The target is ribonuclease M5 from Fusobacterium nucleatum subsp. nucleatum.

Target sequence: MKKKIKEVIVVEGKDDISAVKNAVDAEVFQVNGHAVRKNKSIEILKLAYENKGLIILTDPDYAGEEIRKYLCKHFPNAKNAYISRVSGTKDGDIGVENASPEDIITALEKARFSLDNSVNIFNLDLMMDYNLIGKDNSADLRSLLGAELGIGYSNGKQFMAKLNRYGISLEEFKKAYEKINMK

Starting minibinder: HLSRLERAERSFRENHREMVAAGYNFTLEEMAAILLTSPQGAALAAILESDEEDLDEEEAEEEDEELSEIVFMAGVLVLMAQREAARQ

In silico complex, binder last:
């Protein structure tokens, strides 16, 4: 049974996402090294950092450590998980994706992850109650609300997932909803 | 290698399973019935009837996301209908 982790785990590649999700039950956020330095990822990660916390699990190479240094500068209380080069190397290829599930779990345990006992606040009933899915104007409402909350636009299924992933509180949600409806 | 129709069917079953796992109570048959009589059903038919060429990996992922949203909305429509009936 996979342990459920409160913090959002930050990785570099799509294959890293798969590897981490095979090992633990967690929200995982992919960063691109060049894009993270251009600030868009920082604003979204700040939301996750403040609401859930971050665990940085980058590749065990020079580029991965540069990303870690940059993220730690912006998020000084972020937790750090480390995969050794031995664990992260397969046929000369270096990456978190090459580590076993057990090595990933060990790295996260040494980073002292927080267990997540919470239930997802946002479900289909709440989405339907607020007309965020199933109505002709639902996409427009999701666009306005996503902009107000700083999570951008997405379809109904993904929007619900983002609200939970980024730790949006019901209070934050309701305040933003009232604001977009005063227009 | 799955055909467009097979991917749509897989997505249909997966979305239903996820909603049932989340505690919602309706059948695949109810979901299929509402899909056939809704704008989502027309949207699905349009995709299935469109001119299909070999999609690259990114295009296939985008199509799968569109298919998933269409069938997800069919499940939502069933739930909305259940809510309306319960208000009587």
């Amino acid at each position: 049974m996979k342990k459920k982790i409160k913090e959002v785990i930050v990785v570099e590649g799509k294959d890293d996402i798969s590897a981490v999700k095979n090992a633990v039950d967690a929200e995982v956020f992919q960063v691109n090294g060049h894009a993270v330095r251009k600030n868009k990822s920082i604003e979204i990660l700040k939301l996750a950092y403040e609401n859930k916390g971050l665990i940085i699990l980058t590749d065990p190479d020079y580029a991965g450590e540069e990303i870690r240094k940059y993220l730690c500068k912006h998020f000084p209380n972020a937790k750090n998980a480390y995969i050794s080069r031995v664990s992260g190397t397969k046929d000369g290829d270096i990456g978190v994706e090459n580590a076993s599930p057990e090595d990933i779990i060990t790295a996260l345990e040494k980073a002292r992850f927080s267990l997540d006992n919470s239930v997802n606040i946002f479900n289909l009933d709440l989405m339907m109650d607020y007309n965020l899915i199933g109505k002709d104007n639902s996409a427009d409402l999701r666009s306005l609300l996503g902009a107000e909350l700083g999570i951008g636009y997405s379809n109904g299924k993904q929007f619900m997932a983002k609200l939970n992933r980024y730790g949006i509180s019901l209070e934050e949600f309701k305040k933003a909803y009232e604001k977009i409806n005063m227009k | 290698h799955l055909s467009r129709l097979e991917r749509a069917e897989r997505s249909f079953r997966e979305n239903h399973r996820e909603m049932v796992a989340a505690g919602y109570n309706f059948t695949l048959e109810e979901m299929a019935a509402i899909l056939l009589t809704s704008p989502q059903g027309a949207a699905l038919a349009a995709i299935l009837e469109s001119d299909e060429e070999d999609l690259d990996e990114e295009e296939a992922e985008e199509e799968d996301e569109e298919l998933s949203e269409i069938v997800f909305m069919a499940g939502v429509l069933v739930l909305m209908a259940q809510r309306e009936a319960a208000r009587q």

All structures and binding outcomes here are computed predictions, and none has been measured in an experiment.

## Mutant 1: E18D

The binder's Glu18, in helix 1, forms a salt bridge with target Lys157. Is E18D a good or bad idea for binding?

Neither, really. Predicted binding holds about steady, and the starting design remains the current lead. The shorter Asp18 makes no lasting contact, and binder Arg83 loses its bonds to target Asp125. The bridge to Lys157 seems dispensable.

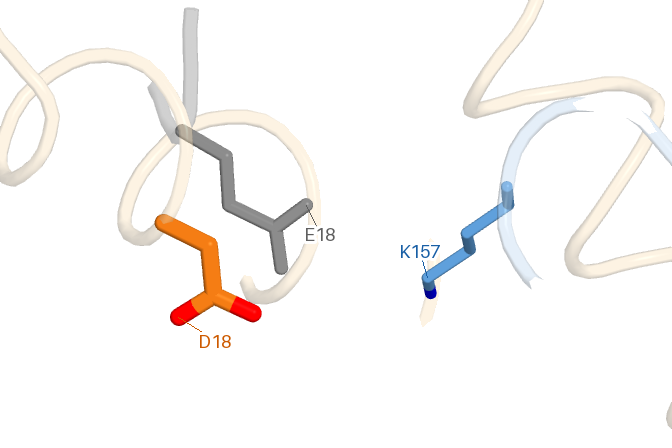
E18D beside target Lys157, with the old side chain gray, the new one orange and target residues blue. Here and below, any dashes link polar atoms that lie close in one sampled model; the text counts only contacts that most of the models share.

## Mutant 2: E65D, M73Q

In binder helix 4, Glu65 makes no lasting contact and Met73 grazes target Gly134. How do E65D and M73Q change affinity?

They are predicted to raise it, and this mutant becomes the current lead. Asp65 brushes target Asn155 and Gln158, while Gln73 has no regular partner. The benefit may be indirect: binder Glu69 gains a hydrogen bond to the backbone of target Gly156, and binder Phe72 settles against that glycine. Neither replacement can be credited alone.

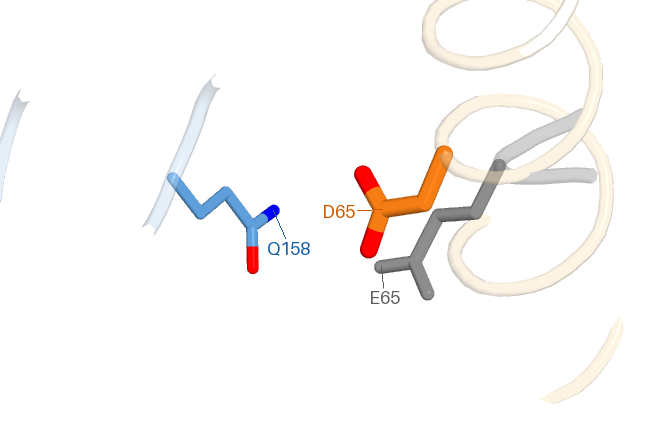
E65D with target Gln158.

## Mutant 3: M80W

Binder Met80, in helix 4, rests against target Met128, Gly134 and Lys135. How does the M80W mutant compare with the current lead?

It is predicted to bind slightly more tightly and takes over as lead. Trp80 keeps that packing and adds a hydrogen bond to the backbone of target Ile133, though binder Val76 loses touch with Met128. Tryptophan's ring NH, a donor that methionine's side chain lacks, may explain the gain.

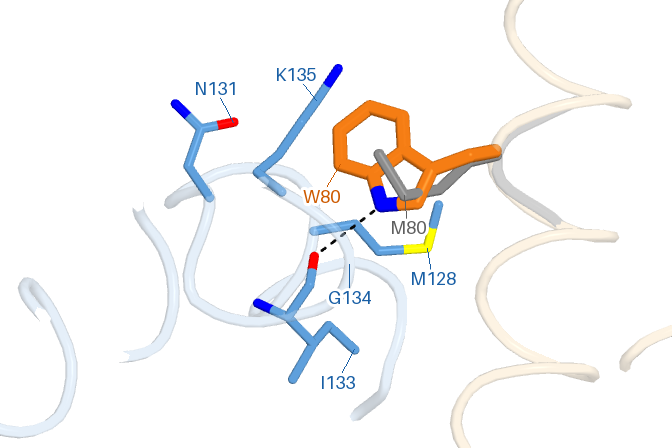
M80W near target Met128, Ile133, Gly134 and Lys135, with the old binder overlaid on the new pose.

## Mutant 4: E14Q, F72Q, W80S

Binder Glu14, in helix 1, has no lasting contact. Phe72, in helix 4, lies against target Leu124, Gly156 and Lys157, and binder Trp80 covers target Met128 and the Ile133–Lys135 loop. Is combining E14Q, F72Q and W80S a good or bad idea?

Bad, by the prediction: binding drops sharply, and the lead is kept. The mutant cannot be placed reliably on the target. Trading aromatic rings for smaller polar groups probably removes important packing, but the replacements cannot be judged separately.

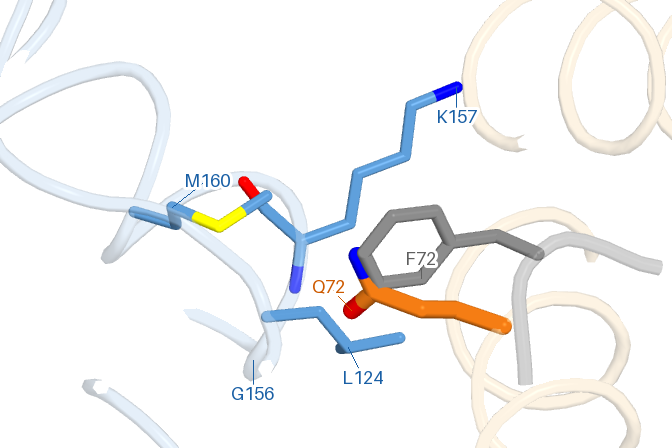
F72Q with target Leu124, Gly156, Lys157 and Met160.

## Mutant 5: E9T, Y24F, W80Q

Binder Glu9, in helix 1, has no regular target partner. Tyr24, in a binder loop, packs and hydrogen-bonds with target Leu124 and Asp125, while binder Trp80 engages target Met128 and Ile133–Lys135. What do E9T, Y24F and W80Q do to affinity?

They are expected to lower it greatly, so the lead stays. No trustworthy bound arrangement emerges. Losing the tyrosine hydroxyl, the broad tryptophan ring or both could be responsible.

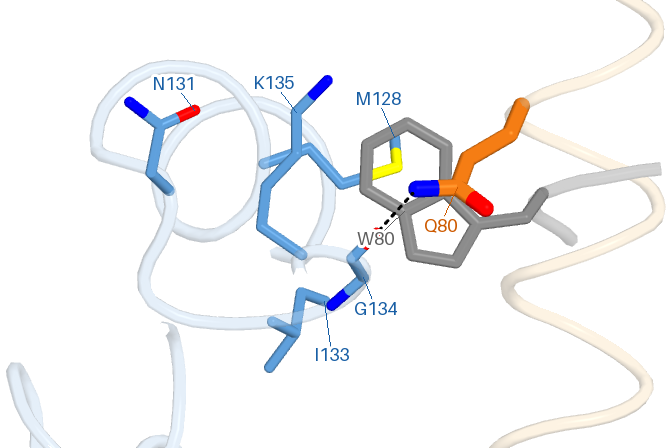
W80Q with target Met128, Ile133, Gly134 and Lys135.

## Mutant 6: L77R, W80R

Binder Leu77, in helix 4, skims target Gly134, next to where binder Trp80 bonds to the target's Ile133 backbone. How does a mutant with L77R and W80R bind compared with the current lead?

About equally in the prediction, so neither replacement is kept. Arg77 makes no lasting contact. Arg80 preserves tryptophan's packing and hydrogen-bonds to the backbone of target Met128 and Ile133, but lies near the positive Lys135. Repulsion there may offset some of the benefit.

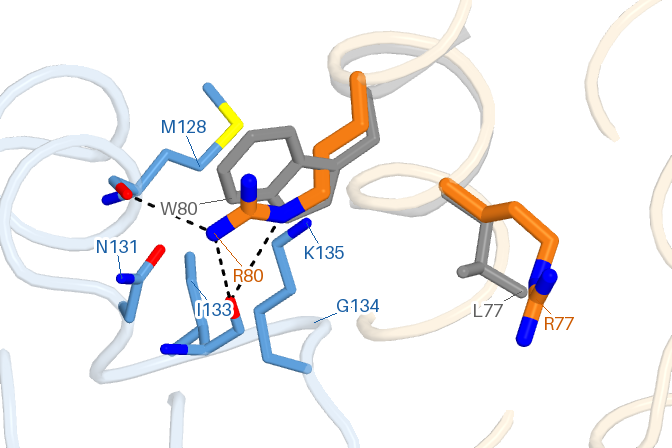
W80R and L77R with target Met128, Ile133, Gly134 and Lys135.

## Mutant 7: D65Y, E69S

In binder helix 4, Asp65 grazes target Gln158, while Glu69 leans on target Asn155 and hydrogen-bonds to the backbone of Gly156 and Lys157. Are D65Y and E69S a good or bad idea?

Neither: computed binding is about level, and the lead is unchanged. Tyr65 hydrogen-bonds to target Asn155 and Gln158, and Ser69 to Asn155. These new bonds may make up for glutamate's lost hold on the backbone.

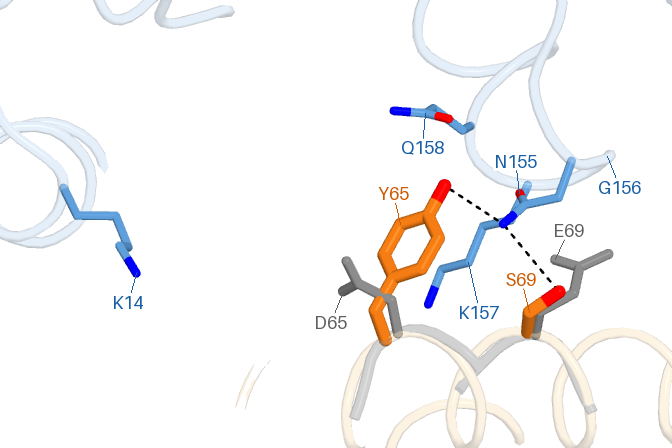
E69S and D65Y with target Asn155, Gly156, Lys157 and Gln158.

## Mutant 8: D65W, V76H

Binder Asp65 lightly touches target Gln158, and binder Val76, in helix 4, sits against target Ile133. How do D65W and V76H change affinity?

Predicted affinity falls steeply, and the lead stands. With no dependable placement of the mutant, contacts cannot show why. The larger, polar histidine may fit poorly against isoleucine, though tryptophan's bulk could also contribute.

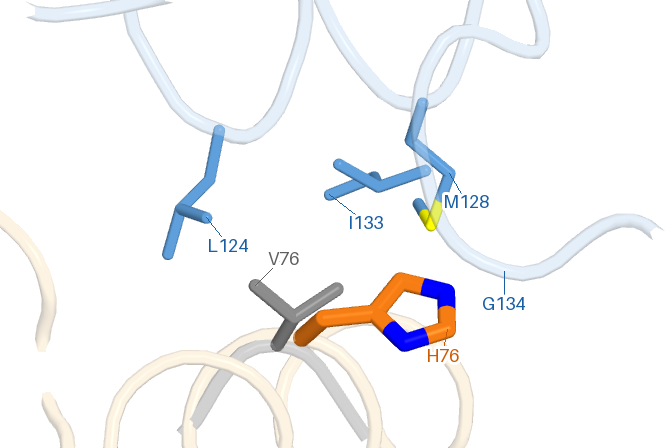
V76H near target Leu124, Met128, Ile133 and Gly134, with the old binder overlaid on the new pose.

## Mutant 9: E14Q, V71F, W80R

Binder Glu14 and Val71, the latter in helix 4, lack lasting contacts. Trp80 lies on target Met128, Gly134 and Lys135 and bonds to the Ile133 backbone. How does a mutant with E14Q, V71F and W80R compare with the current lead?

It is modelled as binding slightly more tightly, and all three replacements carry forward. Gln14 and Phe71 have no regular target partners. Arg80 keeps the packing and hydrogen-bonds to the backbone of target Met128, Ile133 and Gly134, despite nearby Lys135. Binder Phe72 also gains packing with target Ile133, and binder Val76 with target Met128. Arginine's donors plausibly suit these backbone carbonyls, but W80R brings no gain alongside L77R, so the accompanying replacements may matter.

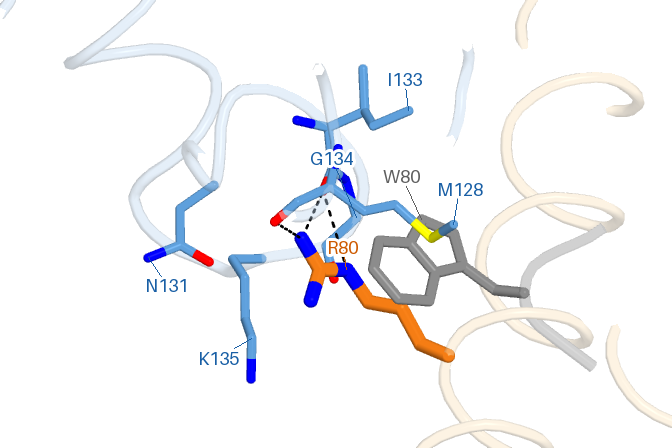
W80R with target Met128, Ile133, Gly134 and Lys135.

## Mutant 10: E57K, E69W

Binder Glu57, in helix 4, makes no lasting contact, while Glu69 touches target Asn155 and bonds to the Gly156 and Lys157 backbone. Are E57K and E69W a good or bad idea?

Bad: predicted binding drops a long way, and both are discarded. Lys57 finds no partner. Trp69 lies against target Asn155 through Lys157 without the hydrogen bonds, and binder Phe72 loses some packing. A likely factor is that tryptophan cannot accept bonds from backbone NH groups as glutamate does, though the charge reversal at 57 may contribute.

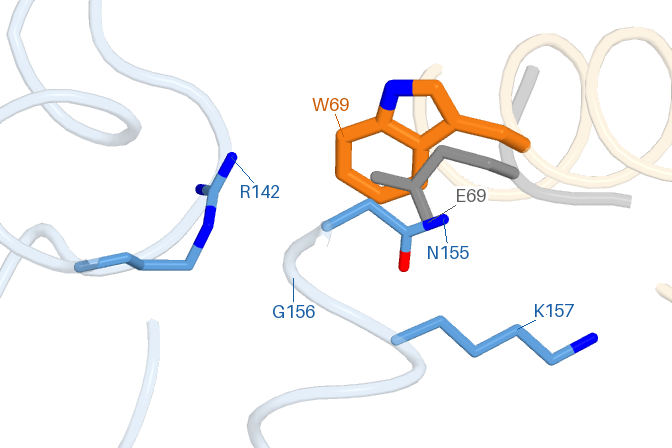
E69W with target Arg142, Asn155, Gly156 and Lys157.

## Mutant 11: L36E, Q73E, R80M

Binder Leu36, in helix 2, has no regular target partner, and Gln73 skims target Ile133, Gly134 and Gly156. Binder Arg80 bonds to the target backbone at Met128, Ile133 and Gly134. What do L36E, Q73E and R80M do to affinity?

They are predicted to lower it, so the lead remains. Neither new glutamate holds a contact, and Met80 packs without hydrogen bonding. Binder Ser68 and Glu69 also lose their bonds to the target's Gly156–Lys157 segment. Losses at either site could explain the decline.

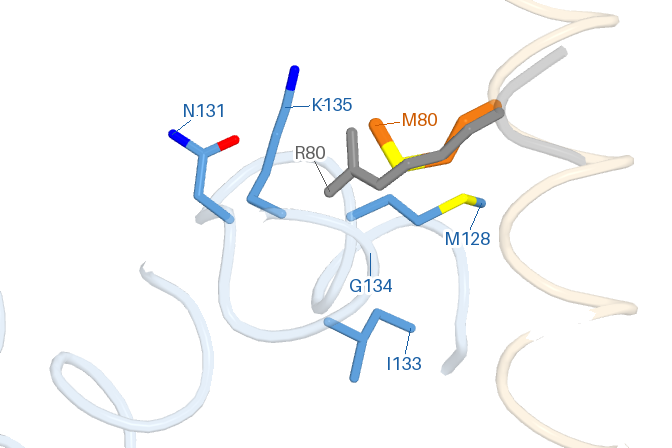
R80M with target Met128, Ile133, Gly134 and Lys135.

## Mutant 12: R80M

Besides its backbone bonds, binder Arg80 presses against target Met128, Gly134 and Lys135. How does R80M alone compare with the current lead?

It is expected to bind more weakly and is not kept. Met80 retains only the packing with Gly134 and Lys135. This isolates position 80, suggesting that arginine's hydrogen bonds and reach to Met128 outweigh any repulsion from Lys135.

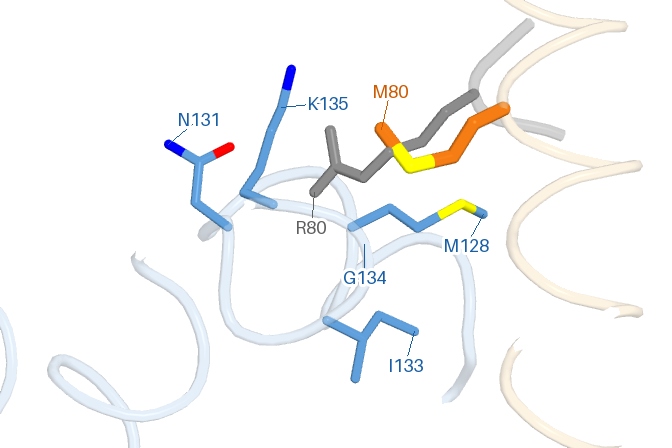
R80M beside target Met128, Asn131, Ile133, Gly134 and Lys135.

## Mutant 13: N15Q, E69R

Binder Asn15, in helix 1, hydrogen-bonds to target Lys157, and binder Glu69 to the target backbone at Gly156 and Lys157. Are N15Q and E69R a good or bad idea?

Bad, as modelled: binding drops, and the lead holds. Gln15 only grazes Lys157, Arg69 keeps just the packing with target Asn155, and binder Ser68 loses its bond to Lys157. A positive donor probably suits these backbone NH groups poorly, though N15Q may share the cost.

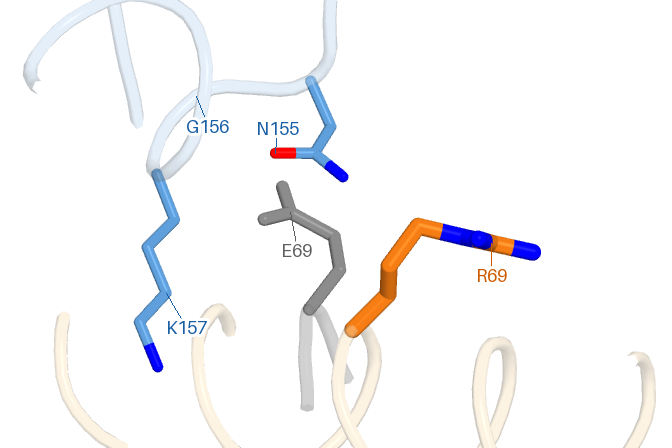
E69R with target Asn155, Gly156 and Lys157.

## Mutant 14: E57H, R80N, R83N

Binder Glu57 has no lasting contact, and Arg80 grips target Met128 and Ile133–Lys135. Binder Arg83, also in helix 4, forms salt bridges with target Asp125 and Asp129 and rests on Met128. How do E57H, R80N and R83N change affinity?

Computed affinity falls greatly, leaving the lead in place. His57 and Asn83 hold no contacts, and Asn80 merely brushes target Met128 and Gly134. Binder Met19 and Phe72 lose their packing with target Leu124. Asparagine is probably too short to replace these arginines and cannot form salt bridges, but each replacement's share is unknown.

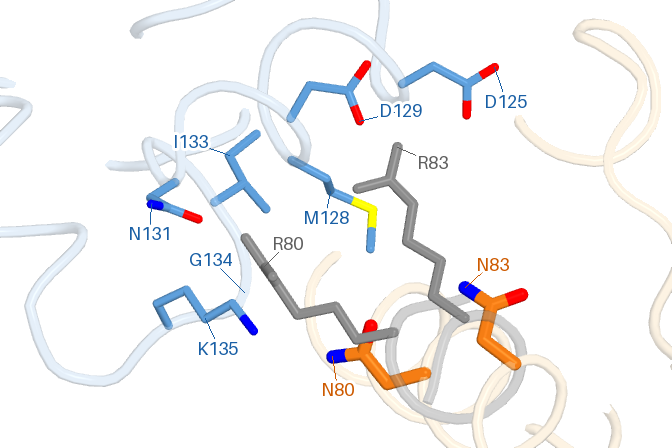
R80N and R83N with target Asp125, Met128, Asp129 and Gly134.

## Mutant 15: Y24F

Binder Tyr24 lies against target Leu124 and Asp125, hydrogen-bonding to the aspartate's side chain and backbone. How does the Y24F mutant compare with the current lead?

It is predicted to bind far more weakly, so tyrosine stays. Phe24 preserves the packing but loses the hydrogen bonds, and binder Glu69 and Phe72 also lose some contact. Since only the hydroxyl is removed, its bonds to Asp125 appear to anchor the interface.

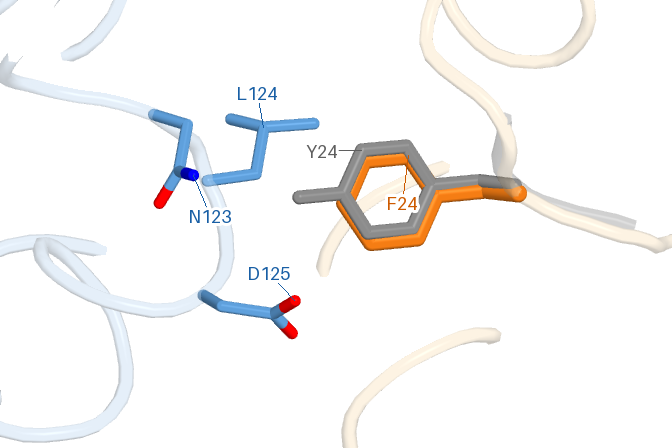
Y24F with target Asn123, Leu124 and Asp125.

## Mutant 16: Y24V, E69R

Binder Tyr24 engages target Leu124 and Asp125, while binder Glu69 engages target Asn155 through Lys157. Are Y24V and E69R a good or bad idea?

Bad: expected binding drops sharply, and the lead is retained. The bound arrangement is too uncertain to read. Valine lacks both ring and hydroxyl, and arginine reverses glutamate's charge, so both sites plausibly suffer.

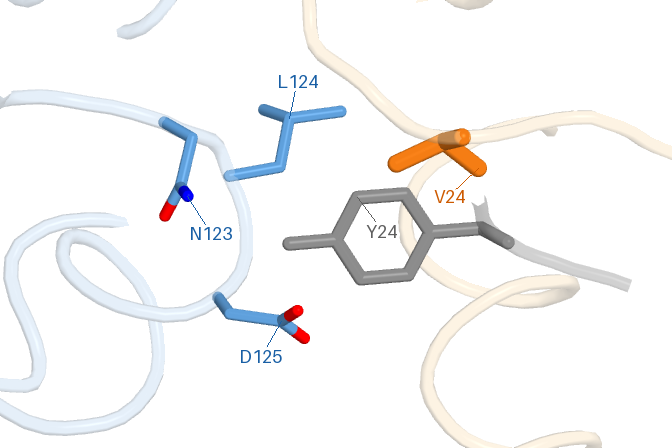
Y24V with target Asn123, Leu124 and Asp125.

## What the predictions favor

The best design is mutant 9, carrying E14Q, E65D, V71F, M73Q and M80R relative to the start. It is predicted to bind far better than the starting design, with moderate confidence in the modelled interface.

Final sequence: HLSRLERAERSFRQNHREMVAAGYNFTLEEMAAILLTSPQGAALAAILESDEEDLDEEEAEEEDDELSEIFFQAGVLVLRAQREAARQ

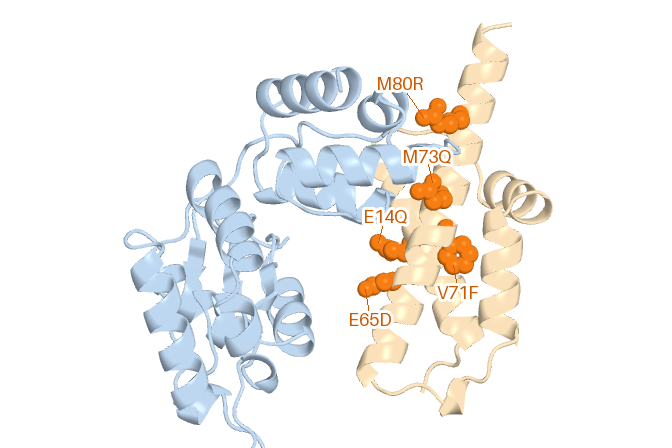
The final complex, with the target pale blue, the binder pale orange and side chains that differ from the start as orange spheres.

The clearest preferences, isolated by single replacements, are at binder positions 24 and 80. The predictions favor tyrosine at 24, with its hydroxyl on target Asp125. At 80 they favor a large hydrogen-bond donor, arginine or tryptophan, that covers target Met128 and reaches the loop backbone around Ile133.

Combined replacements give less certain support to binder Arg83 facing target Asp125 and Asp129, and to hydrophobic binder Phe72 and Val76. With binder Met19 and Leu79, that pair covers the target's Leu124, Met128 and Ile133. Binder position 69 appears to suit an acceptor near target Asn155 through Lys157: glutamate, or serine when paired with binder Tyr65.

The predictions argue against removing the binder's Tyr24 hydroxyl or returning Arg80 to methionine. They also disfavor combinations that put polar residues at 72 or 76, tryptophan or arginine at 69, or short side chains at 80 and 83.